# An antibody interface on a Streptomyces carrier domain

The target was a carrier domain-containing protein from Streptomyces alanosinicus, possibly just one domain of it. Its site combined helices and loops, with acidic side chains set among hydrophobic ones.

Target sequence: MSENVIDGRISEVLKQIAELPESFEITADQDLKTDLNIDSLKLIDVVVQVEAVLDVELGDEFSRDLVTVGDLQRHVSERVGG

The starting antibody Fv: VH: EVQLVESGGGLVQPGGSLRLSCAASGYTFSRKMANWVRQAPGKGLEWVGMIIPSYGLIRYNQKFKDRFTISVDKSKNTLYLQMNSLRAEDTAVYYCARPRPGLTFGPFAYWGQGTLVTVSS VL: DIQMTQSPSSLSASVGDRVTITCRASKTLILNLAWYQQKPGKAPKLLIYSTSTLQSGVPSRFSGSGSGTDFTLTISSLQPEDFATYYCQQLNVNQLTFGQGTKVEIK

A model of the two together, with the target as the first chain:
Amino acid sequence: MSENVIDGRISEVLKQIAELPESFEITADQDLKTDLNIDSLKLIDVVVQVEAVLDVELGDEFSRDLVTVGDLQRHVSERVGG
Amino acid sequence: EVQLVESGGGLVQPGGSLRLSCAASGYTFSRKMANWVRQAPGKGLEWVGMIIPSYGLIRYNQKFKDRFTISVDKSKNTLYLQMNSLRAEDTAVYYCARPRPGLTFGPFAYWGQGTLVTVSS
Amino acid sequence: DIQMTQSPSSLSASVGDRVTITCRASKTLILNLAWYQQKPGKAPKLLIYSTSTLQSGVPSRFSGSGSGTDFTLTISSLQPEDFATYYCQQLNVNQLTFGQGTKVEIK
Repeated sequence: MSENVIDGRISEVLKQIAELPESFEITADQDLKTDLNIDSLKLIDVVVQVEAVLDVELGDEFSRDLVTVGDLQRHVSERVGG
Repeated sequence: EVQLVESGGGLVQPGGSLRLSCAASGYTFSRKMANWVRQAPGKGLEWVGMIIPSYGLIRYNQKFKDRFTISVDKSKNTLYLQMNSLRAEDTAVYYCARPRPGLTFGPFAYWGQGTLVTVSS
Repeated sequence: DIQMTQSPSSLSASVGDRVTITCRASKTLILNLAWYQQKPGKAPKLLIYSTSTLQSGVPSRFSGSGSGTDFTLTISSLQPEDFATYYCQQLNVNQLTFGQGTKVEIK
């Protein structure tokens, strides 16, 4: 995955869990908490759903380290790229 | 080979309580998704709830609000459904179900045989 | 909440017929749709996941398609063992929902 281009499947998960419009543009620099209103509980939901959509195991830890959308995608890329 | 076996069903009076168990072999409940699904006689499938122990995540069908509790005993590799304040409409076959090994969350590839709960006076 | 509406609720068909069952979601699904087969007195069996991927051991006469809110299960040539009720399912981490079911009867 390109660091600056967000996978459409990740974008869809983010929009639906954050209850954002389909037309909302997800970009890598957006803050999960402050820009998307994804608190720590919603972040669990995001991680679990992304794992299912991408058929990948992201680990037990969805930590304080995931601040931006780009951080989330980077974490995913590390597991998909192997 | 993954096998799931439900137990604990039976006849119970309205207002009563019952705990269902689901024992697993070839699979460990301790980390990954496990579900309860029910089916009233002659009716469709209804999701009751799920647990994903590795995330500490438990979700319920809101219909069962505060009456049902899902838990896992890791030492016994057993999934539980505690049902309280039972009503006639809770009469159903209760299944445990889970995705294939390797998926934390996903469609239900493995099902038990079900256990019948009858709520009647 | 995401609602799943299946149609038809029941149908009768002959061996060899092409059977089509539809499932409509009230909004675009995050995780693609799953299909289950259930025979009387038995637990459901996963047929298709991710909209179109056949579960291991499922005959190739079963196929799934769709996107967005509209999904279809097709049996290309109905066999006697296909008498069953079929359910679609959506998987959102906050809510998992089955369709109401479609009973397929063999004439």

The structures and outcomes here were all predicted by computer, and none was measured. H: and L: mark the antibody's heavy and light chains, each numbered sequentially, while residues without a prefix belong to the target.

At the start, the heavy chain lay against Ile44, Val48 and Ala52 and paired positive charges with Asp45, Glu57 and Asp60. The light chain reached Val13, Gln16, Gln49 and Val53. Each round mutated the parent, the best design so far, and was compared with it.

## The Asp60 loop and the light-chain contacts

Round 1 tried H:p.Ser54Glu + H:p.Leu103Ser + L:p.Leu91Met and came out behind in the prediction. H:Ser54 had only grazed Asp60, whereas the glutamate pressed against it and lay near Glu57, so repulsion between like charges was a plausible cause. H:Ser103 lost a faint contact with Asp55, and L:Met91 kept the backbone hydrogen bond to Gln49.

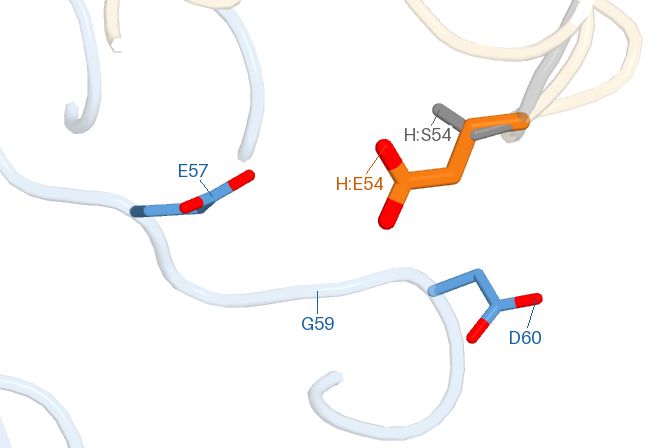
H:p.Ser54Glu beside Glu57, Gly59 and Asp60, with the old side chain gray, the new one orange and target residues blue. Throughout, dashed lines are the polar contacts of just the one model drawn; the text counts only contacts that most of the models share.

In round 2, with H:p.Ser54Gly + L:p.Leu31Val, computed binding went down. Glycine gave up the light touch on Asp60. L:Leu31 had rested on Ala52 and Val53, but the shorter valine scarcely reached Val53, which may have left that hydrophobic patch less well covered.

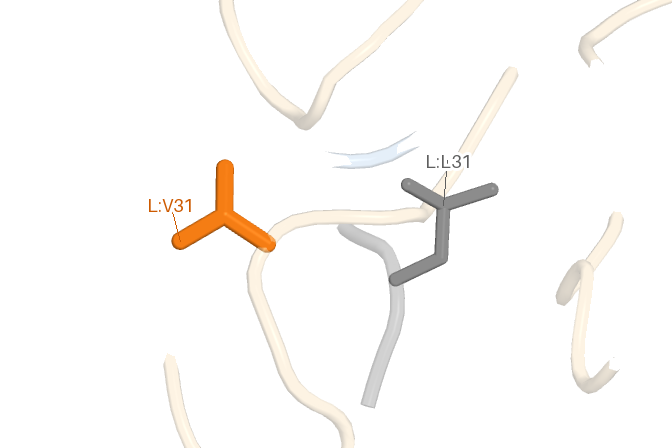
L:p.Leu31Val, with the old binder laid onto the new pose and no target residue close enough to draw.

Round 3 combined H:p.Arg31Ser + L:p.Asn94Ile and ranked far worse. H:Arg31 had formed a salt bridge with Asp60, and L:Asn94 had sat at the edge of Asp45. The mutant could not be placed reliably on the target, so its contacts offered no explanation, and the starting design remained the parent.

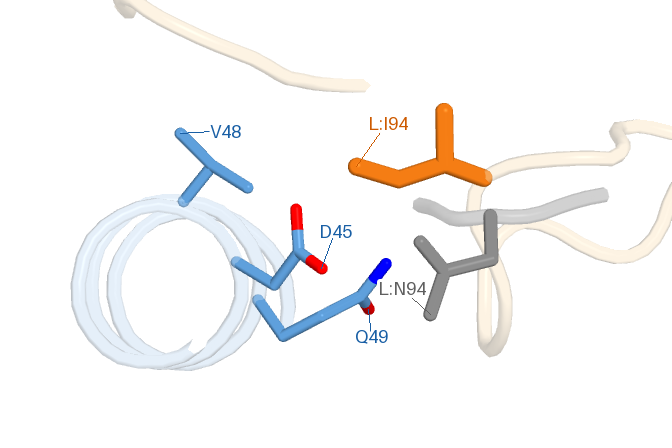
L:p.Asn94Ile with Asp45, Val48 and Gln49.

For round 4, the mutations were H:p.Leu103Lys + L:p.Asn92Phe + L:p.Asn94Arg, and the modelled interface improved. Each turned a marginal contact into a definite one. H:Lys103 formed a salt bridge with Asp55, and L:Phe92 settled against Gln16 and Ile17. L:Arg94 paired with Glu19 and Asp45 while hydrogen bonding to the Ile17 backbone. Positive charge plausibly suited this acidic surface, though the credit could not be divided. All three were carried forward.

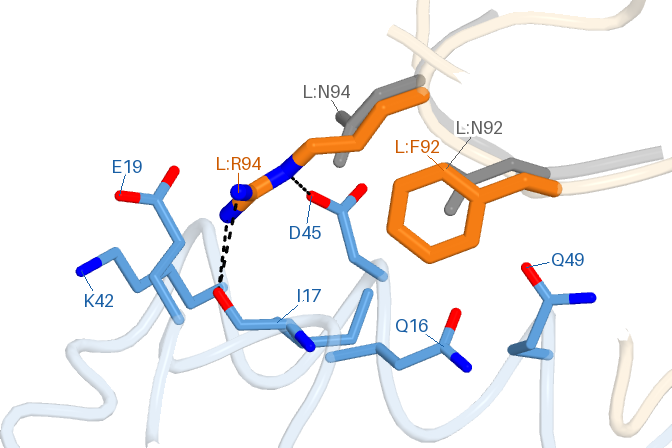
L:p.Asn94Arg + L:p.Asn92Phe among Gln16, Ile17, Glu19, Lys42, Asp45 and Gln49.

Round 5, H:p.Ser54Ile + L:p.Leu31Ile, left computed binding about level, and the parent stayed. H:Ile54 skimmed Asp60 much as serine had. L:Ile31 lost the leucine's contact in this parent, with Gln49, while H:Lys103 gained a hydrogen bond to the Asp55 backbone. These shifts may have been minor or may have cancelled.

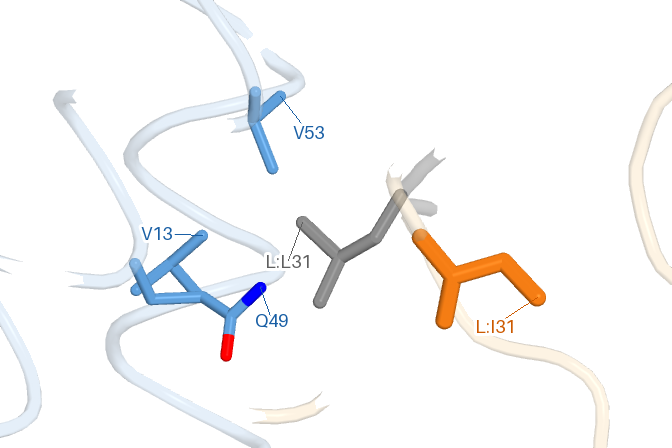
L:p.Leu31Ile with Val13, Gln49 and Val53.

Round 6 brought H:p.Ser54Asn + H:p.Gly102Asn + L:p.Asn32Leu, which came out ahead in the prediction. H:Asn54 hydrogen bonded to Asp60, as a neutral amide can without adding a like charge. L:Leu32 exchanged a hydrogen bond to the Ala52 backbone for hydrophobic packing against Ala52 and Val53. H:Asn102, like the glycine, hardly met Glu57. The first two seemed the likelier contributors, and all three entered the new parent.

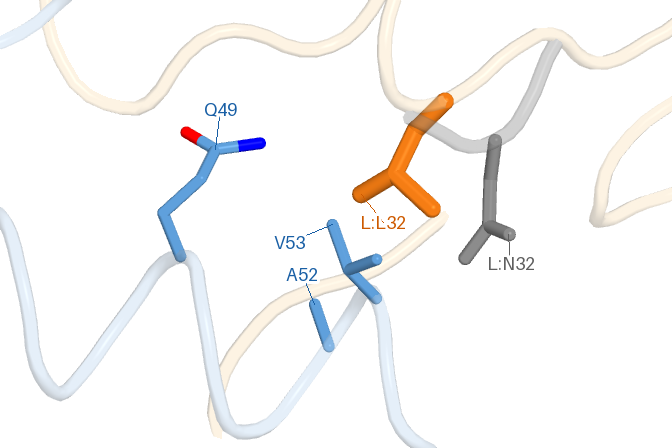
L:p.Asn32Leu beside Gln49, Ala52 and Val53.

## The helix around Val48

With H:p.Phe105Ala + L:p.Leu31Met in round 7, the modelled interface deteriorated sharply. The ring of H:Phe105 had covered Val48 and Ala52, which alanine could only brush. Meanwhile L:Met31 lay against Gln16 and Gln49, where the leucine had met Glu12 and Val13. Lost hydrophobic burial was a likely cost, although the methionine could have contributed.

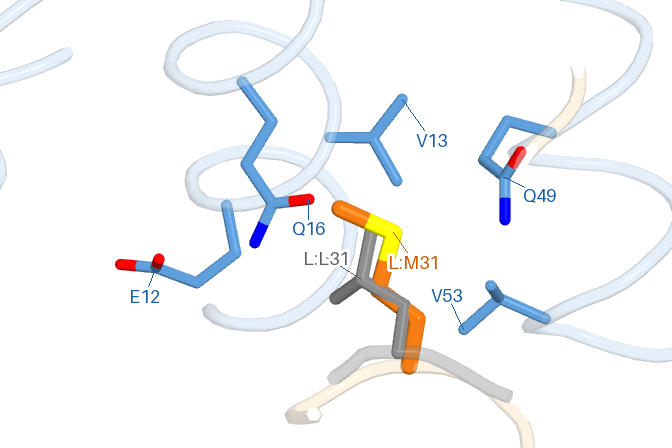
L:p.Leu31Met with Glu12, Val13, Gln16, Gln49 and Val53.

Round 8 tested H:p.Phe105Trp + L:p.Leu32Val + L:p.Phe92Trp and ranked worse. H:Trp105 kept Val48 and Ala52 and added Gln49, and L:Val32 still met Ala52 and Val53. However, L:Trp92 lay against Gln49 instead of Gln16 and Ile17, and L:Arg94 lost its hydrogen bond to the Ile17 backbone. The larger rings may have disturbed the fit nearby.

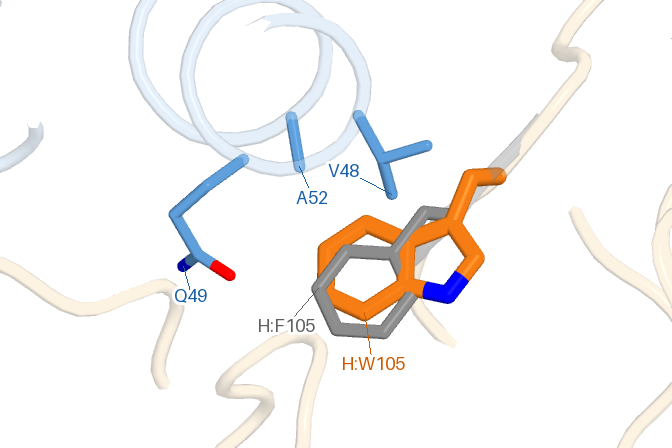
H:p.Phe105Trp with Val48, Gln49 and Ala52.

Under H:p.Leu57Tyr + H:p.Phe105Trp + L:p.Arg94Lys, round 9, computed binding went down steeply. H:Tyr57 gained packing on Ile44 and Asp45 and a hydrogen bond to the latter, but H:Tyr55 lost Ile44. H:Trp105 still covered Val48 and Ala52. L:Lys94 retained only Glu19, giving up Asp45 and the Ile17 backbone. This suggested that arginine's broad guanidinium group could link partners that lysine's single amine could not.

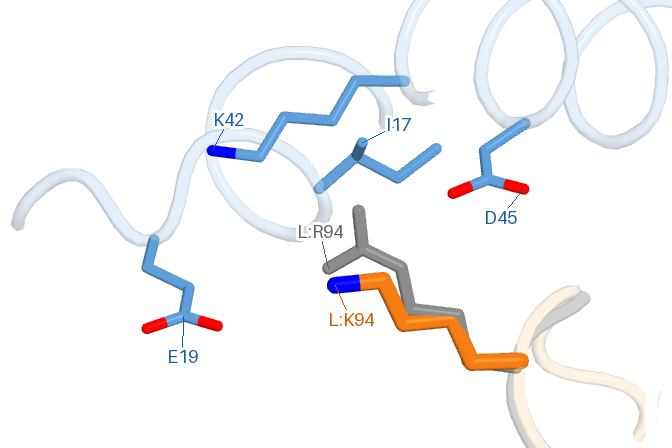
L:p.Arg94Lys among Ile17, Glu19, Lys42 and Asp45.

Round 10, H:p.Tyr55Gly + H:p.Phe105Val + L:p.Leu91Lys, came out far behind in the prediction. In the parent, H:Tyr55 had covered Ile44 and Val48 and hydrogen bonded to Glu51, H:Phe105 had covered Val48 and Ala52, and the L:Leu91 backbone had bonded to Gln49. No trustworthy pose emerged, so blaming the loss of both rings remained conjecture.

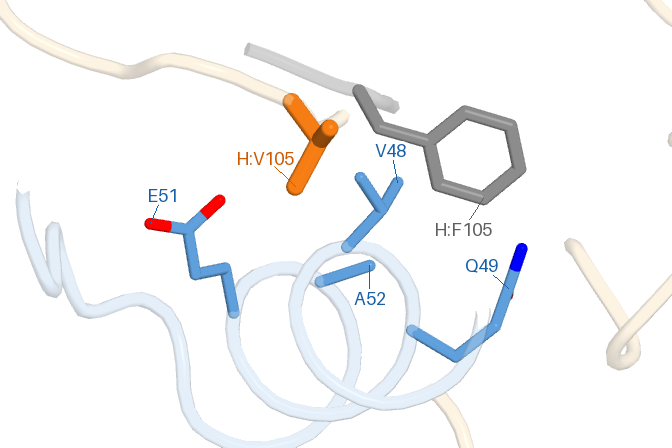
H:p.Phe105Val with Val48, Gln49, Glu51 and Ala52.

Round 11 paired H:p.Ile58Leu + H:p.Arg59Tyr, and the design ranked better. Position H:58 had no lasting target contact with either side chain. H:Tyr59 replaced a salt bridge to Asp45 with a hydrogen bond and packing against it, and H:Leu57 now rested on Ile44. Since L:Arg94 already paired with Asp45, a ring may have been more useful than another charge. Both mutations passed into the parent.

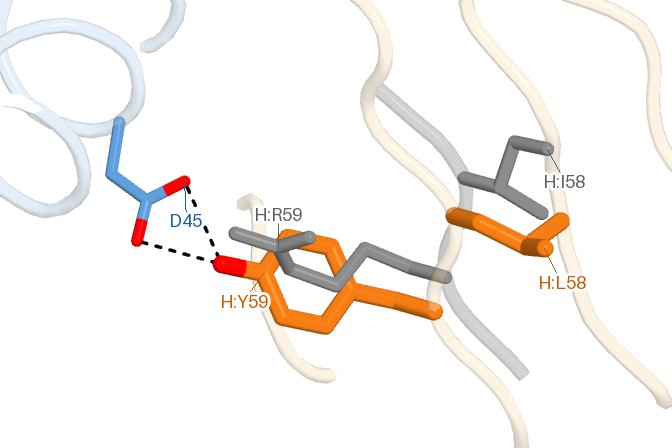
H:p.Arg59Tyr + H:p.Ile58Leu with Asp45.

## CDR-H3, CDR-L1 and the rim of the site

In round 12, H:p.Thr104Val + L:p.Leu31Val + L:p.Leu32Asn, the modelled interface deteriorated greatly. Lacking threonine's hydroxyl, H:Val104 lost the hydrogen bond to Glu57. L:Leu31 had spanned Glu12, Val13, Gln16 and Gln49, while valine merely grazed Val53. L:Asn32 kept Ala52 but not Val53, and L:Leu29 let go of Glu12 and Gln16. Much of CDR-L1 appeared to have loosened.

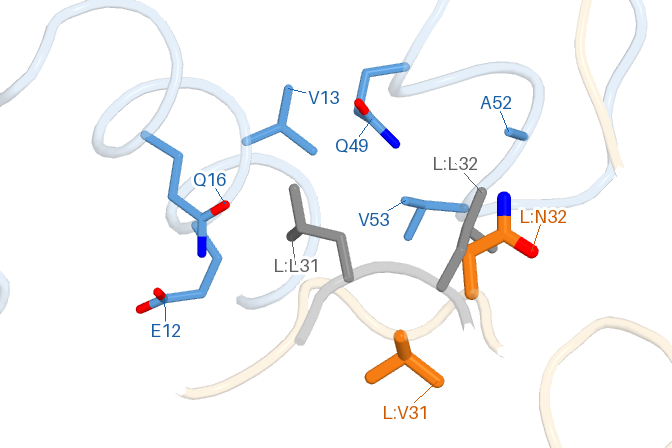
L:p.Leu31Val + L:p.Leu32Asn with Glu12, Val13, Gln16, Gln49, Ala52 and Val53.

Round 13 introduced H:p.Arg100Lys + H:p.Thr104Pro + H:p.Phe105Asn and ranked much worse. H:Lys100 dropped the arginine's salt bridge with Asp55, and H:Pro104 leaned on Val56 and Glu57 without the hydrogen bond. H:Asn105 still met Val48 and Ala52, and hydrogen bonded to Glu51 and the Val48 backbone. Those new bonds apparently could not offset the other changes, including the loss of the ring.

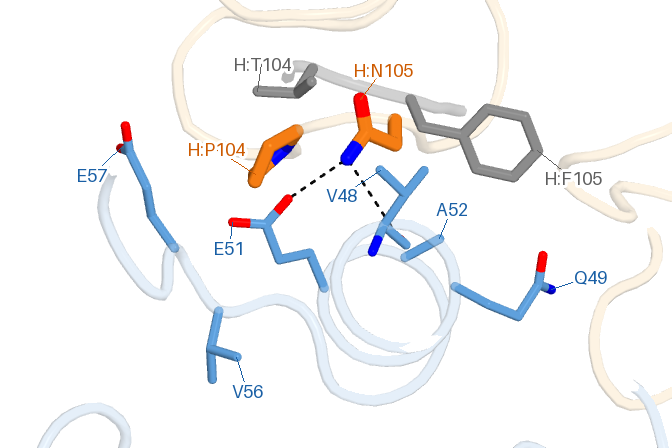
H:p.Phe105Asn + H:p.Thr104Pro with Val48, Gln49, Glu51, Ala52, Val56 and Glu57.

After H:p.Tyr59Asn + L:p.Leu29Val + L:p.Val93Leu in round 14, computed binding went far down. The shorter H:Asn59 no longer engaged Asp45, and L:Val29 lost Glu12 and the backbone hydrogen bond to Gln16. L:Leu93 preserved the valine's contacts with Asp45, Val48 and Gln49. Elsewhere, H:Arg100 parted from Asp55 and L:Leu31 from Glu12 and Val13. Reduced reach seemed the simplest explanation.

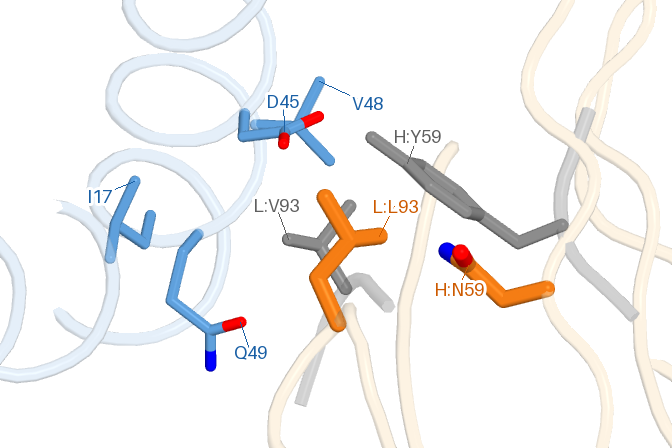
L:p.Val93Leu + H:p.Tyr59Asn with Ile17, Asp45, Val48 and Gln49.

Round 15 used L:p.Thr28Ile + L:p.Val93Phe and finished far behind in the prediction. L:Ile28 lay more fully against Gln16 than threonine had, and L:Phe93 kept the valine's partners. Yet H:Tyr59 stopped packing against Asp45, and L:Leu31 lost Gln16 and Gln49. Added bulk may have displaced these neighbours, but the contacts only partly explained so large a fall.

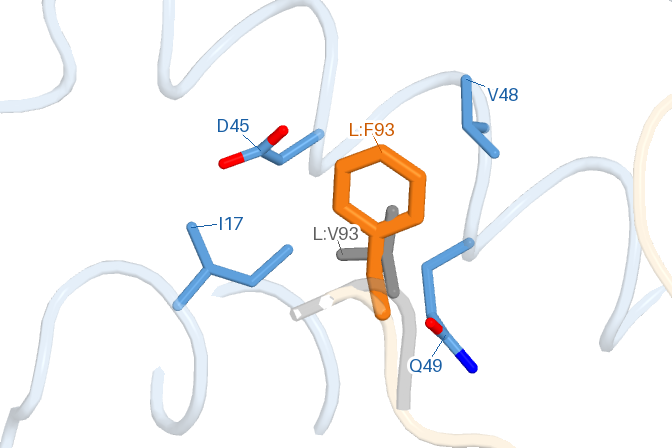
L:p.Val93Phe with Ile17, Asp45, Val48 and Gln49.

Round 16, H:p.Arg31Ser + H:p.Asn102Arg + L:p.Thr53Asn, ranked about the same, so the parent was retained. H:Ser31 lost the salt bridge with Asp60, H:Arg102 stayed at the fringe of Glu57, and position L:53 still had no stable target contact. That bridge therefore looked dispensable here. The fall in round 3 may have reflected L:Ile94, or an earlier interface more dependent on H:Arg31.

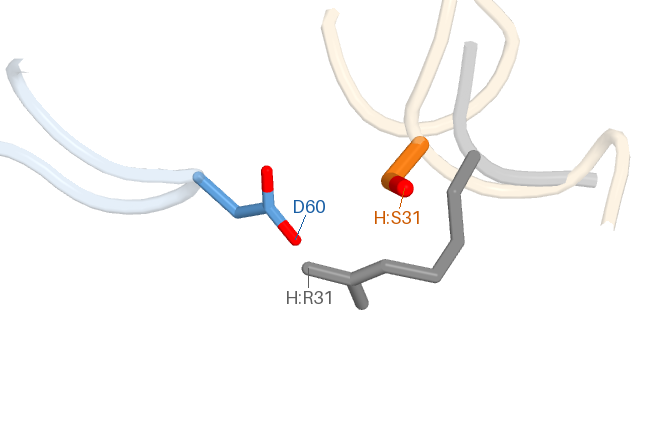
H:p.Arg31Ser with Asp60.

## The whole interface

The best design was the product of round 11, carrying the mutations of rounds 4, 6 and 11. It ranked far better than the start, with a confidently predicted interface.

Its sequence: VH: EVQLVESGGGLVQPGGSLRLSCAASGYTFSRKMANWVRQAPGKGLEWVGMIIPNYGLLYYNQKFKDRFTISVDKSKNTLYLQMNSLRAEDTAVYYCARPRPNKTFGPFAYWGQGTLVTVSS VL: DIQMTQSPSSLSASVGDRVTITCRASKTLILLLAWYQQKPGKAPKLLIYSTSTLQSGVPSRFSGSGSGTDFTLTISSLQPEDFATYYCQQLFVRQLTFGQGTKVEIK

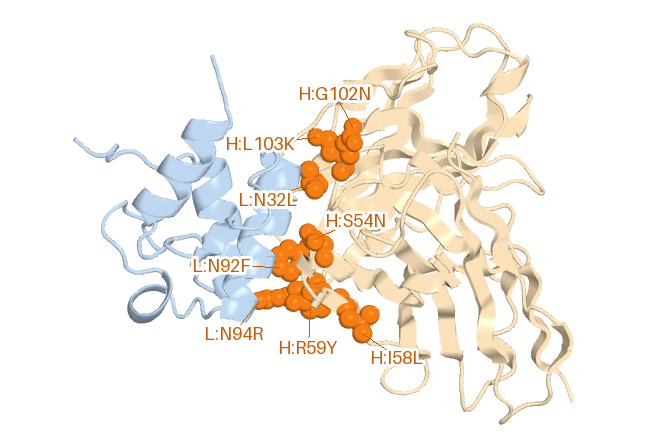
The final complex, with the target pale blue, the binder pale orange and side chains that differ from the start as orange spheres.

The predictions favored hydrophobic cover over the helical centre: H:Tyr55 on Ile44, Val48 and Phe62, H:Phe105 on Val48 and Ala52, and L:Leu32 on Ala52 and Val53. Beside these, they favored leucines at L:29 and L:31 against the Glu12 to Gln16 stretch, phenylalanine at L:92 by Ile17, and a compact valine at L:93.

Around that centre, they favored positive charges and hydrogen bond donors facing the acids. L:Arg94 and H:Tyr59 shared Asp45, H:Arg100 and H:Lys103 met Asp55, H:Thr104 bonded to Glu57, and H:Asn54 to Asp60.

The predictions disfavored designs that put an acid beside Asp60, replaced H:Phe105 with anything smaller or larger, shortened the CDR-L1 leucines to valine, enlarged L:92 or L:93, or exchanged the arginines at L:94 or H:100 for lysine. Because every round changed several residues, each of these preferences remained an inference from mutations made together.